The target is a bacterial dTDP-4-dehydrorhamnose 3,5-epimerase, an enzyme of the pathway that makes dTDP-L-rhamnose. The binder is a nanobody (VHH).

Target sequence: MKYTETPIEGAVIIELEKHEDARGFFARGFCKKEFEEHGLEHEIVQCNFSKSVKKGTLRGMHYQSPPHAEVKMVRCLNGAIYDVIVDIRKDSPTYKQWFGVKLTDKDYKMLYIPKGLAHGFQTLEENSVIFYMVTENYNQQSERGVRWNDPAFDIDWPLSVTEISEKDQAFTDYYE

Starting design: EVQLVESGGGLVQAGGSLRLSCVASGITLGTRQMAWYRQPPGNERDWVATIQKDKPNYADSVKGRFTVSRDNAKNTLYLQMNSLEPEDTATYYCWDFRSMIWGQGTLVTVSS

Co-folded model of the target and the binder:
């Protein structure tokens, strides 16, 4: 797989190395050995699907607090999303910065999201499906969020919001 | 319609400097997150630098040599490139994260 740095410290874009023939292609979607060689966490304990019916659906921004902080690895399997991370690690060189990337069912790009980042996305097509792997089980008590439109981060979302949960709208303003 | 137009590329000797410009229309740069990418010959586009509000970030390969900035009065993003090396040879692109629009690129060739 091809590993490319992003503007956010420790976040990585991972691309397929396709082996093509007349039938289509084969590519590794995950490889523990390669992750170890790149210094990436690889102890996957849970994998999830998320389907959103409407274009412009926004989910986020979510993270789990220590000791249940998670690494998250996100790929789009149908449609397209704008996948966004916010660095809320107070000692990070990229603290309070955000990064967005388009993930599609054409490129199969994966965003590797280190612990301590808040994650969300907006769908760019109807019936978009993501698949993501995490290194920590869901823990309700550790669940945290920052609001998608929080002025502390000033995220540039590509579309108007067409669907968002009450929970995701209700996060209070970010304090340090 | 959003348009990004890069300029300032050219041929330069190793150790030299260039300043690239990206003029935006259809958007106001303001505090918007903008980036520079480059595509070396025969390769994929690589991230070079990002600016969000007033905070820049750089790829490791260009840290200390390149500086990203903007002039909101001119609606223009800049990349100051110092101590250029032959491996900096590429087409340089301006990127807007919100609109997901590329400019057409400007070619930088660094000769030994």
């Amino acid at each position: 797989m091809k590993y490319t740095e992003t503007p956010i410290e420790g976040a990585v874009i991972i691309e397929l190395e396709k082996h093509e023939d007349a039938r289509g292609f084969f590519a590794r979607g995950f490889c523990k050995k390669e992750f170890e060689e790149h210094g990436l966490e690889h102890e996957i304990v849970q994998c999830n699907f998320s389907k959103s019916v409407k274009k412009g659906t926004l989910r986020g921004m979510h993270y789990q607090s220590p000791p249940h902080a998670e690494v998250k690895m996100v790929r789009c399997l149908n449609g397209a999303i704008y996948d966004v991370i916010v660095d809320i690690r107070k000692d990070s060189p990229t603290y309070k910065q955000w990064f967005g990337v388009k993930l599609t069912d054409k490129d199969y790009k994966m965003l590797y999201i280190p612990k301590g980042l808040a994650h969300g996305f907006q769908t760019l097509e109807e019936n978009s499906v993501i698949f993501y792997m995490v290194t920590e089980n869901y823990n309700q008590q550790s669940e945290r969020g920052v609001r998608w439109n929080d002025p502390a981060f000033d995220i540039d979302w590509p579309l108007s919001v067409t669907e968002i949960s009450e929970k995701d709208q209700a996060f209070t303003d970010y304090y340090e | 319609e959003v348009q990004l137009v890069e300029s300032g590329g050219g041929l330069v000797q190793a150790g030299g400097s260039l300043r690239l410009s990206c003029v935006a229309s259809g958007i106001t740069l303001g505090t918007r997150q903008m980036a520079w990418y480059r595509q070396p010959p025969g390769n994929e586009r690589d991230w070079v630098a990002t600016i969000q509000k007033d905070k820049p970030n750089y790829a490791d390969s260009v840290k200390g040599r390149f500086t990203v900035s903007r002039d909101n009065a001119k609606n223009t993003l800049y990349l100051q490139m110092n101590s250029l090396e032959p491996e900096d040879t590429a087409t340089y692109y301006c990127w807007d994260f919100r609109s997901m629009i590329w400019g057409q690129g400007t070619l930088v060739t660094v000769s030994s």

The site on the target combines strand residues (Tyr82, Lys96 to Gly100, Lys102) with loop residues (Pro7, Pro93 to Tyr95, Pro151 to Asp154, Asp156, Pro158). Numbering is sequential along each chain and follows no antibody scheme.

Everything here is computational: structures and outcomes come from prediction, not from an assay. Each round mutates the reference, the best design so far, and is compared with it.

## Round 1: Arg98→Asn

Binder Arg98, in CDR3, rests against target Asp156. With Asn there, predicted binding is far looser, and the starting design remains the reference. The variant has no reliable pose, so contacts cannot explain the loss.

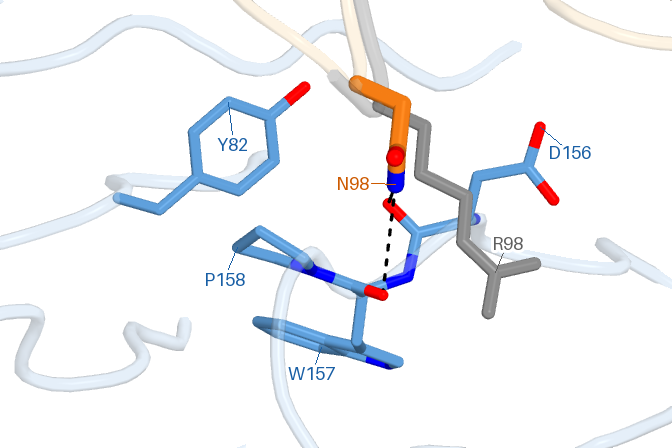
Arg98→Asn, with the old side chain gray, the new one orange, and target Tyr82, Asp156, Trp157 and Pro158 blue. In every panel, a dashed line is a polar contact in that particular model; the text follows the consensus of the predictions, so the two can differ.

## Round 2: Arg32→Gly

Binder Arg32, in CDR1, only grazes target Asp156. The Gly variant is predicted to bind far worse and is dropped. Its placement is uncertain; glycine may loosen CDR1, or the positive charge may matter near this acidic target loop.

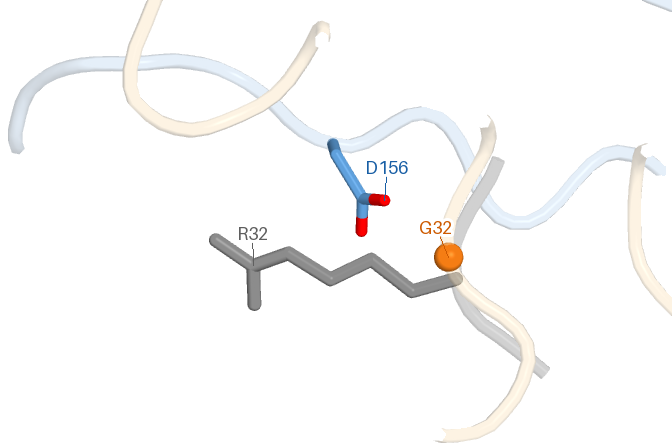
Arg32→Gly beside target Asp156.

## Round 3: Met100→Val

Binder Met100, in CDR3, lies against target Tyr82 and Lys102. For the Val variant, the prediction is much weaker binding, so Met stays. No dependable pose emerges. Valine branches close to the backbone, which may suit this loop poorly.

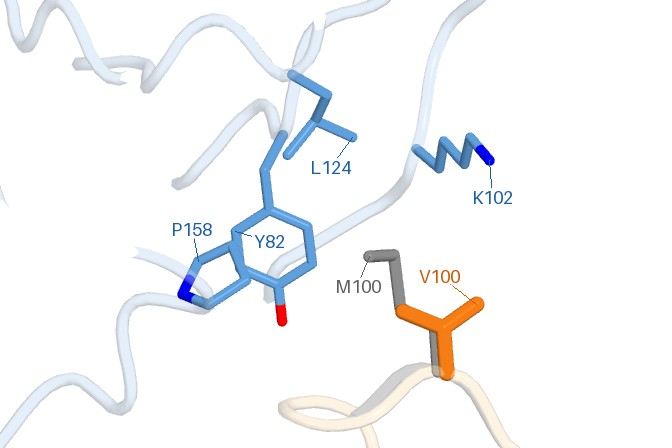
Met100→Val laid onto the reference pose, near target Tyr82, Lys102 and Pro158.

## Round 4: Thr31→Asn/Lys55→Val/Arg98→Tyr

In the binder, Thr31 (CDR1) has no steady contact, Lys55 (CDR2) hydrogen-bonds to the backbone of target Pro93 and touches target Gln97, and Arg98 meets target Asp156. The model suggests that these mutations leave affinity far lower, and none is kept. Without a trustworthy pose or separate tests, the cause is unclear.

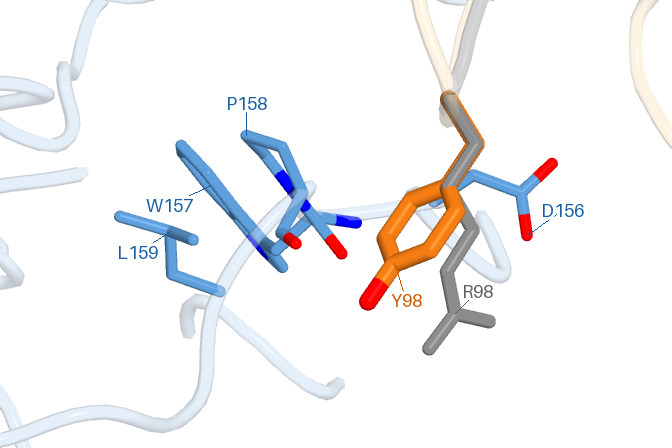
Arg98→Tyr laid onto the reference pose, near target Asp156 to Leu159.

## Round 5: Met100→Arg

Arg replaces binder Met100, the neighbour of target Tyr82 and Lys102. Predicted binding is looser, and the reference stands. The Arg reaches target Tyr82 and Pro158, and binder Asn57 gains contact with target Thr94. However, the backbone of binder Phe97 loses its hydrogen bond to target Tyr82, suggesting that the long, charged side chain disturbs how CDR3 sits.

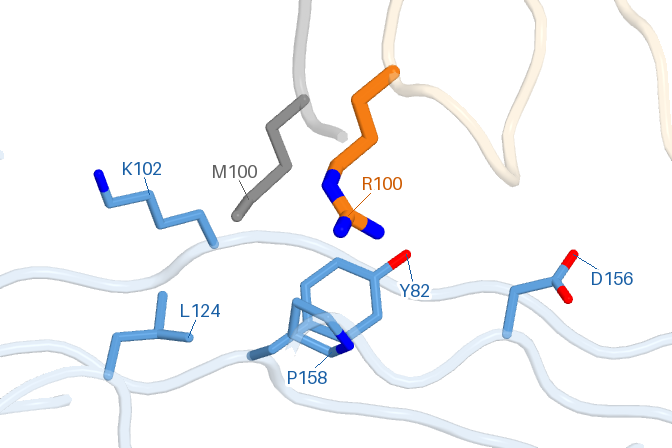
Met100→Arg among target Tyr82, Lys102 and Pro158.

## Round 6: Asn57→Asp/Phe97→Ile/Arg98→Gly

Binder Asn57 (CDR2) hydrogen-bonds to target Gln97. Binder Phe97 (CDR3) lies against target Trp98 and Phe99 while its backbone bonds to target Tyr82, and binder Arg98 touches target Asp156. This variant is predicted to bind far worse and is discarded. It cannot be placed with confidence, and no single mutation can be blamed.

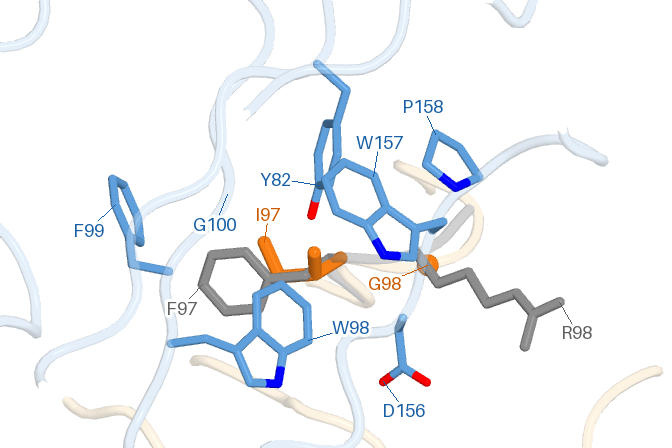
Phe97→Ile/Arg98→Gly laid onto the reference pose, near target Tyr82, Trp98, Phe99 and Asp156.

## Round 7: Gln33→Tyr/Lys55→Arg/Phe97→Gln

Binder Gln33 (CDR1) rests on target Trp98 and hydrogen-bonds to its backbone. Binder Lys55 meets target Pro93 and Gln97, and binder Phe97 meets target Tyr82, Trp98 and Phe99. Here the prediction is much weaker binding, so the reference is unchanged. The pose is unresolved, and the mutations' effects cannot be separated.

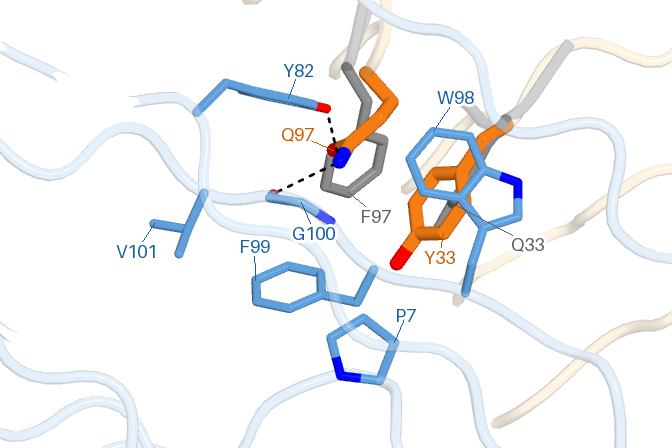
Gln33→Tyr/Phe97→Gln near target Pro7, Tyr82, Trp98 and Phe99.

## Round 8: Asn57→Phe

Binder Asn57, which hydrogen-bonds to target Gln97, becomes Phe. The model suggests that this leaves affinity higher, and the variant becomes the reference.

The ring lies against target Thr94 and Gln97. New hydrogen bonds join binder Thr50 to target Gln97, binder Gln52 to the backbone of target Lys96, and the backbone of binder Gln33 to target Asp156. In the binder framework, Glu44 escapes the like charge of target Glu15, and Trp47 leaves target Glu5 and Thr6. The ring probably covers this surface better than a small amide, helping its neighbours settle into hydrogen bonds.

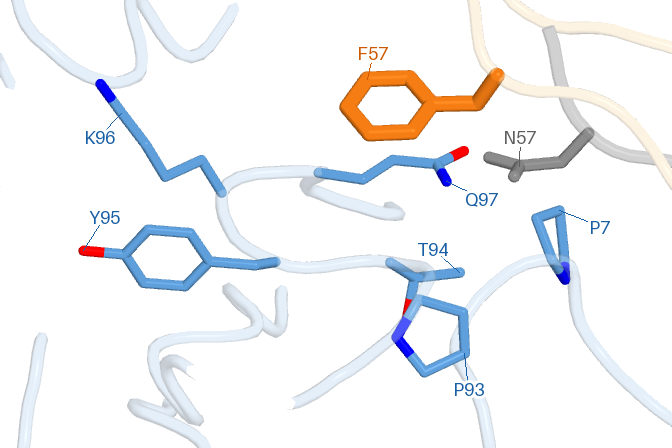
Asn57→Phe beside target Pro7 and Pro93 to Gln97.

## Round 9: Gln33→His/Phe57→Trp/Arg98→Tyr

Binder Gln33 now bonds to target Trp98 and Asp156, and binder Phe57 covers target Thr94 and Gln97. Binder Arg98 touches target Asp156 and hydrogen-bonds to the backbone of target Trp157. Predicted binding is far looser with these mutations, and none is kept. No reliable pose shows which of the new rings is poorly tolerated.

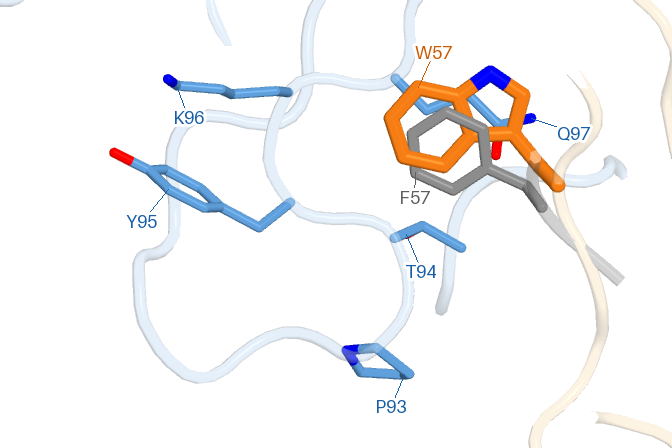
Phe57→Trp beside target Pro93 to Gln97.

## Round 10: Phe97→Leu

Binder Phe97 lies against target Trp98 and Phe99, with its backbone bonded to target Tyr82. The Leu variant is predicted to bind worse and is dropped.

The pose shifts, leaving Leu against target Pro7 and Phe99 without the Tyr82 bond. Binder Lys53 gains a salt bridge to target Asp154, but binder Gln33 and Gln52 lose their bonds to target Asp156 and Lys96, respectively. Hydrophobicity alone seems insufficient to hold this position in place.

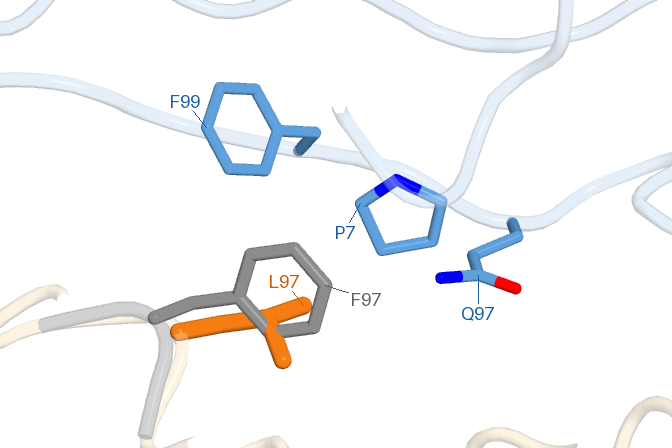
Phe97→Leu near target Pro7, Gln97 and Phe99, with the old binder laid onto the new pose.

## Round 11: Gln33→Met

Binder Gln33 hydrogen-bonds through its side chain to the backbone of target Trp98, and through its own backbone to target Asp156. For the Met variant, the prediction is much weaker binding, so Gln stays. No pose is dependable, but Met is similar in size and lacks the amide, which points to the side-chain hydrogen bond as important.

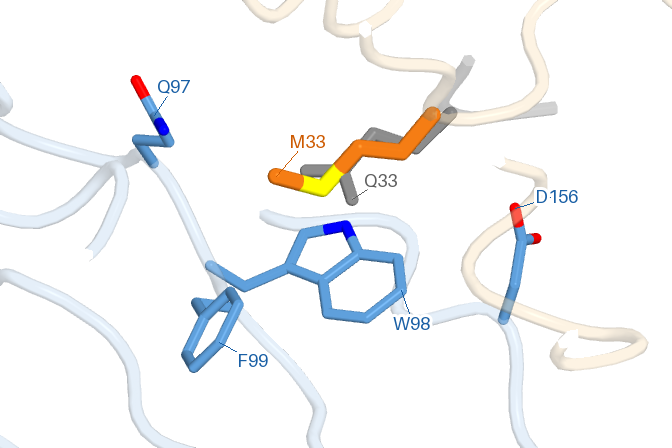
Gln33→Met near target Gln97, Trp98, Phe99 and Asp156.

## Round 12: Gln33→Tyr/Phe57→Asn/Phe97→Val

Binder Gln33 and Phe97 both touch target Trp98, while binder Phe57 covers target Thr94 and Gln97. The model suggests that these replacements leave affinity far lower, and the reference stands. The pose is uncertain. Undoing round 8 and removing the amide at position 33 may both contribute.

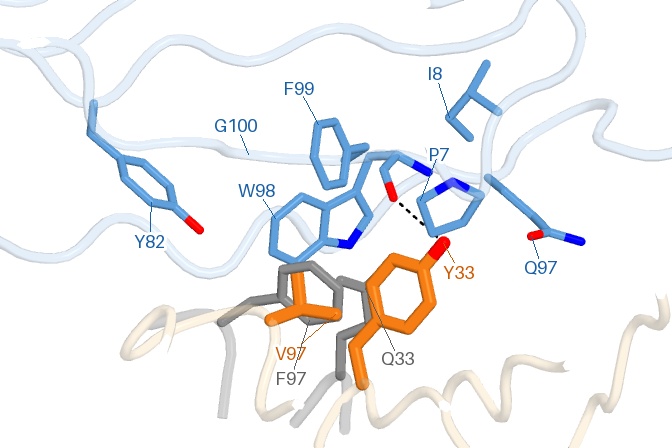
Gln33→Tyr/Phe97→Val near target Pro7, Tyr82 and Gln97 to Gly100.

## Round 13: Lys55→Met/Phe97→Asn/Met100→Ser

In the reference, binder Lys55 hydrogen-bonds to the backbone of target Tyr95. Binder Phe97 meets target Tyr82, Trp98 and Phe99, and binder Met100 meets target Tyr82 and Lys102. Predicted binding is tighter, and all three mutations join the reference.

Binder Asn97 keeps the backbone bond to target Tyr82 and the contact with target Trp98, and its side chain hydrogen-bonds to target Tyr82 and the backbone of target Gly100. Binder Met55 rests on target Lys96, binder Ser100 just brushes target Lys102, and binder Arg98 gains contact with target Pro158. A small amide pairing with the strands' polar groups is a plausible source of the gain, but no variant isolates it.

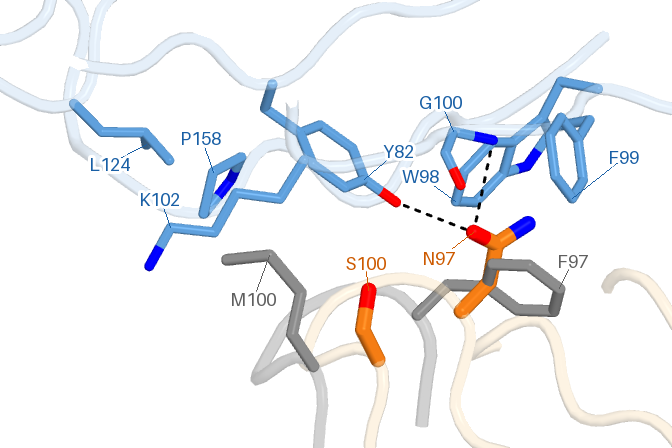
Phe97→Asn/Met100→Ser among target Tyr82, Trp98, Gly100 and Lys102.

## Round 14: Gly30→Asn/Thr31→Val/Met55→Lys

In the binder's CDR1, Gly30 has no steady contact and Thr31 now hydrogen-bonds to target Asp154. Binder Met55 rests on target Lys96. This variant is predicted to bind far worse and is discarded.

Neither new CDR1 residue holds a contact, and binder Lys55 only skims target Tyr95 and Lys96. Binder Arg32 and Arg98 gain salt bridges to target Asp156, yet the backbones of binder Gln33 and Asn97 lose their bonds to target Asp156 and Tyr82, respectively. The charge pairs apparently fail to make up for a poorer fit, whichever mutation causes it.

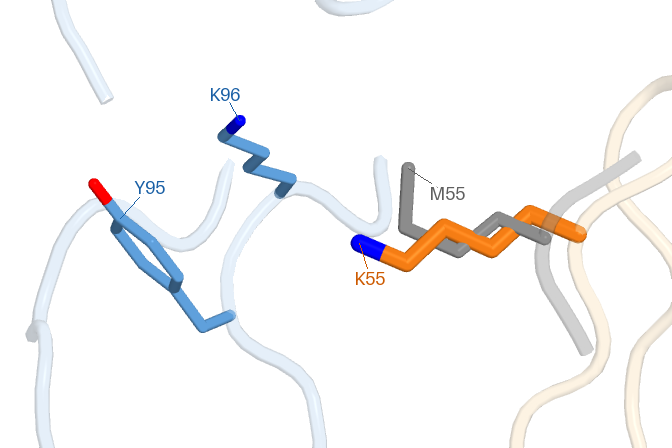
Met55→Lys beside target Tyr95 and Lys96.

## Round 15: Gln52→Leu/Phe57→Leu/Arg98→Met

Binder Gln52 (CDR2) hydrogen-bonds to the target backbone at Lys96, Trp98 and Phe153. Binder Phe57 covers target Thr94 and Gln97, and binder Arg98 runs along target Asp156 to Pro158. For this variant, the prediction is much weaker binding, and nothing is carried forward.

The pose shifts. Both leucines touch target Pro7, and binder Met98 meets target Tyr82, Asp156 and Pro158. Binder Thr50 loses target Gln97, and binder Gln33 loses target Asp156. Leucine cannot replace the hydrogen bonds of binder Gln52, a likely factor though not one tested alone.

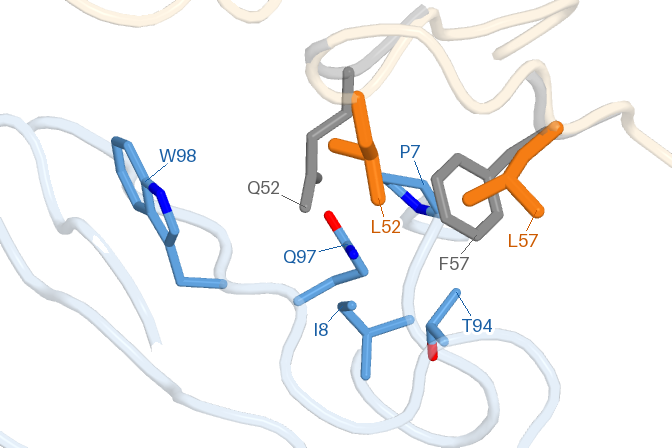
Gln52→Leu/Phe57→Leu near target Pro7, Thr94, Gln97 and Trp98, with the old binder laid onto the new pose.

## Round 16: Arg98→Gly

Binder Arg98 lies along target Asp156 to Pro158 and hydrogen-bonds to the backbone of target Trp157. The model suggests that Gly leaves affinity higher, and the variant becomes the reference.

Gly only lightly touches target Tyr82, Trp98, Asp156 and Pro158, so contacts do not explain the gain. Its backbone freedom may help CDR3 settle in a way that Asn, in round 1, does not. The same mutation is part of the predicted loss in round 6, so its surroundings probably matter.

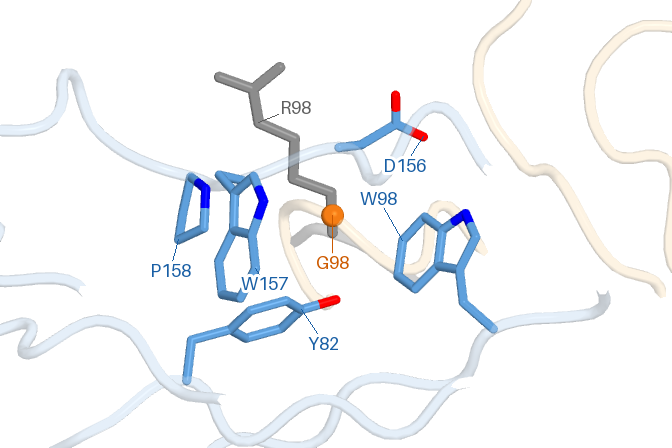
Arg98→Gly near target Tyr82, Trp98 and Asp156 to Pro158.

## The resulting design

The round 16 variant is the best overall, carrying Lys55→Met/Asn57→Phe/Phe97→Asn/Arg98→Gly/Met100→Ser. It is predicted to bind far better than the start, with a confidently modelled interface.

Final sequence: EVQLVESGGGLVQAGGSLRLSCVASGITLGTRQMAWYRQPPGNERDWVATIQKDMPFYADSVKGRFTVSRDNAKNTLYLQMNSLEPEDTATYYCWDNGSSIWGQGTLVTVSS

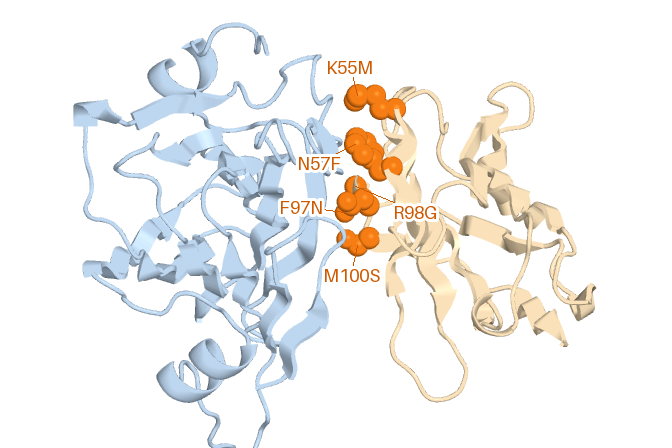
The whole final complex, with the target pale blue, the binder pale orange, and side chains that differ from the start as orange spheres.

## What this target wants

The predictions favor amide side chains that hydrogen-bond to the target's strand backbone from Lys96 to Gly100. Binder Gln33, Gln52 and Asn97 fill this role, with Asn97 also bonding to target Tyr82. The evidence is most direct for Gln33.

Around that polar core, they favor Phe at binder position 57, against target Thr94 and Gln97, and Arg at position 32, beside target Asp156. Binder Trp47, Met55 and Trp95 add packing against target Pro7, Lys96 and Phe99, respectively. In the binder's CDR3, Gly98 is favored in the company of Asn97 and Ser100.

The predictions disfavor hydrophobic replacements for the core amides, Leu at binder position 97, and Val or Arg at position 100. They also argue against accepting new salt bridges at the cost of the bonds from the binder's backbone to target Tyr82 and Asp156.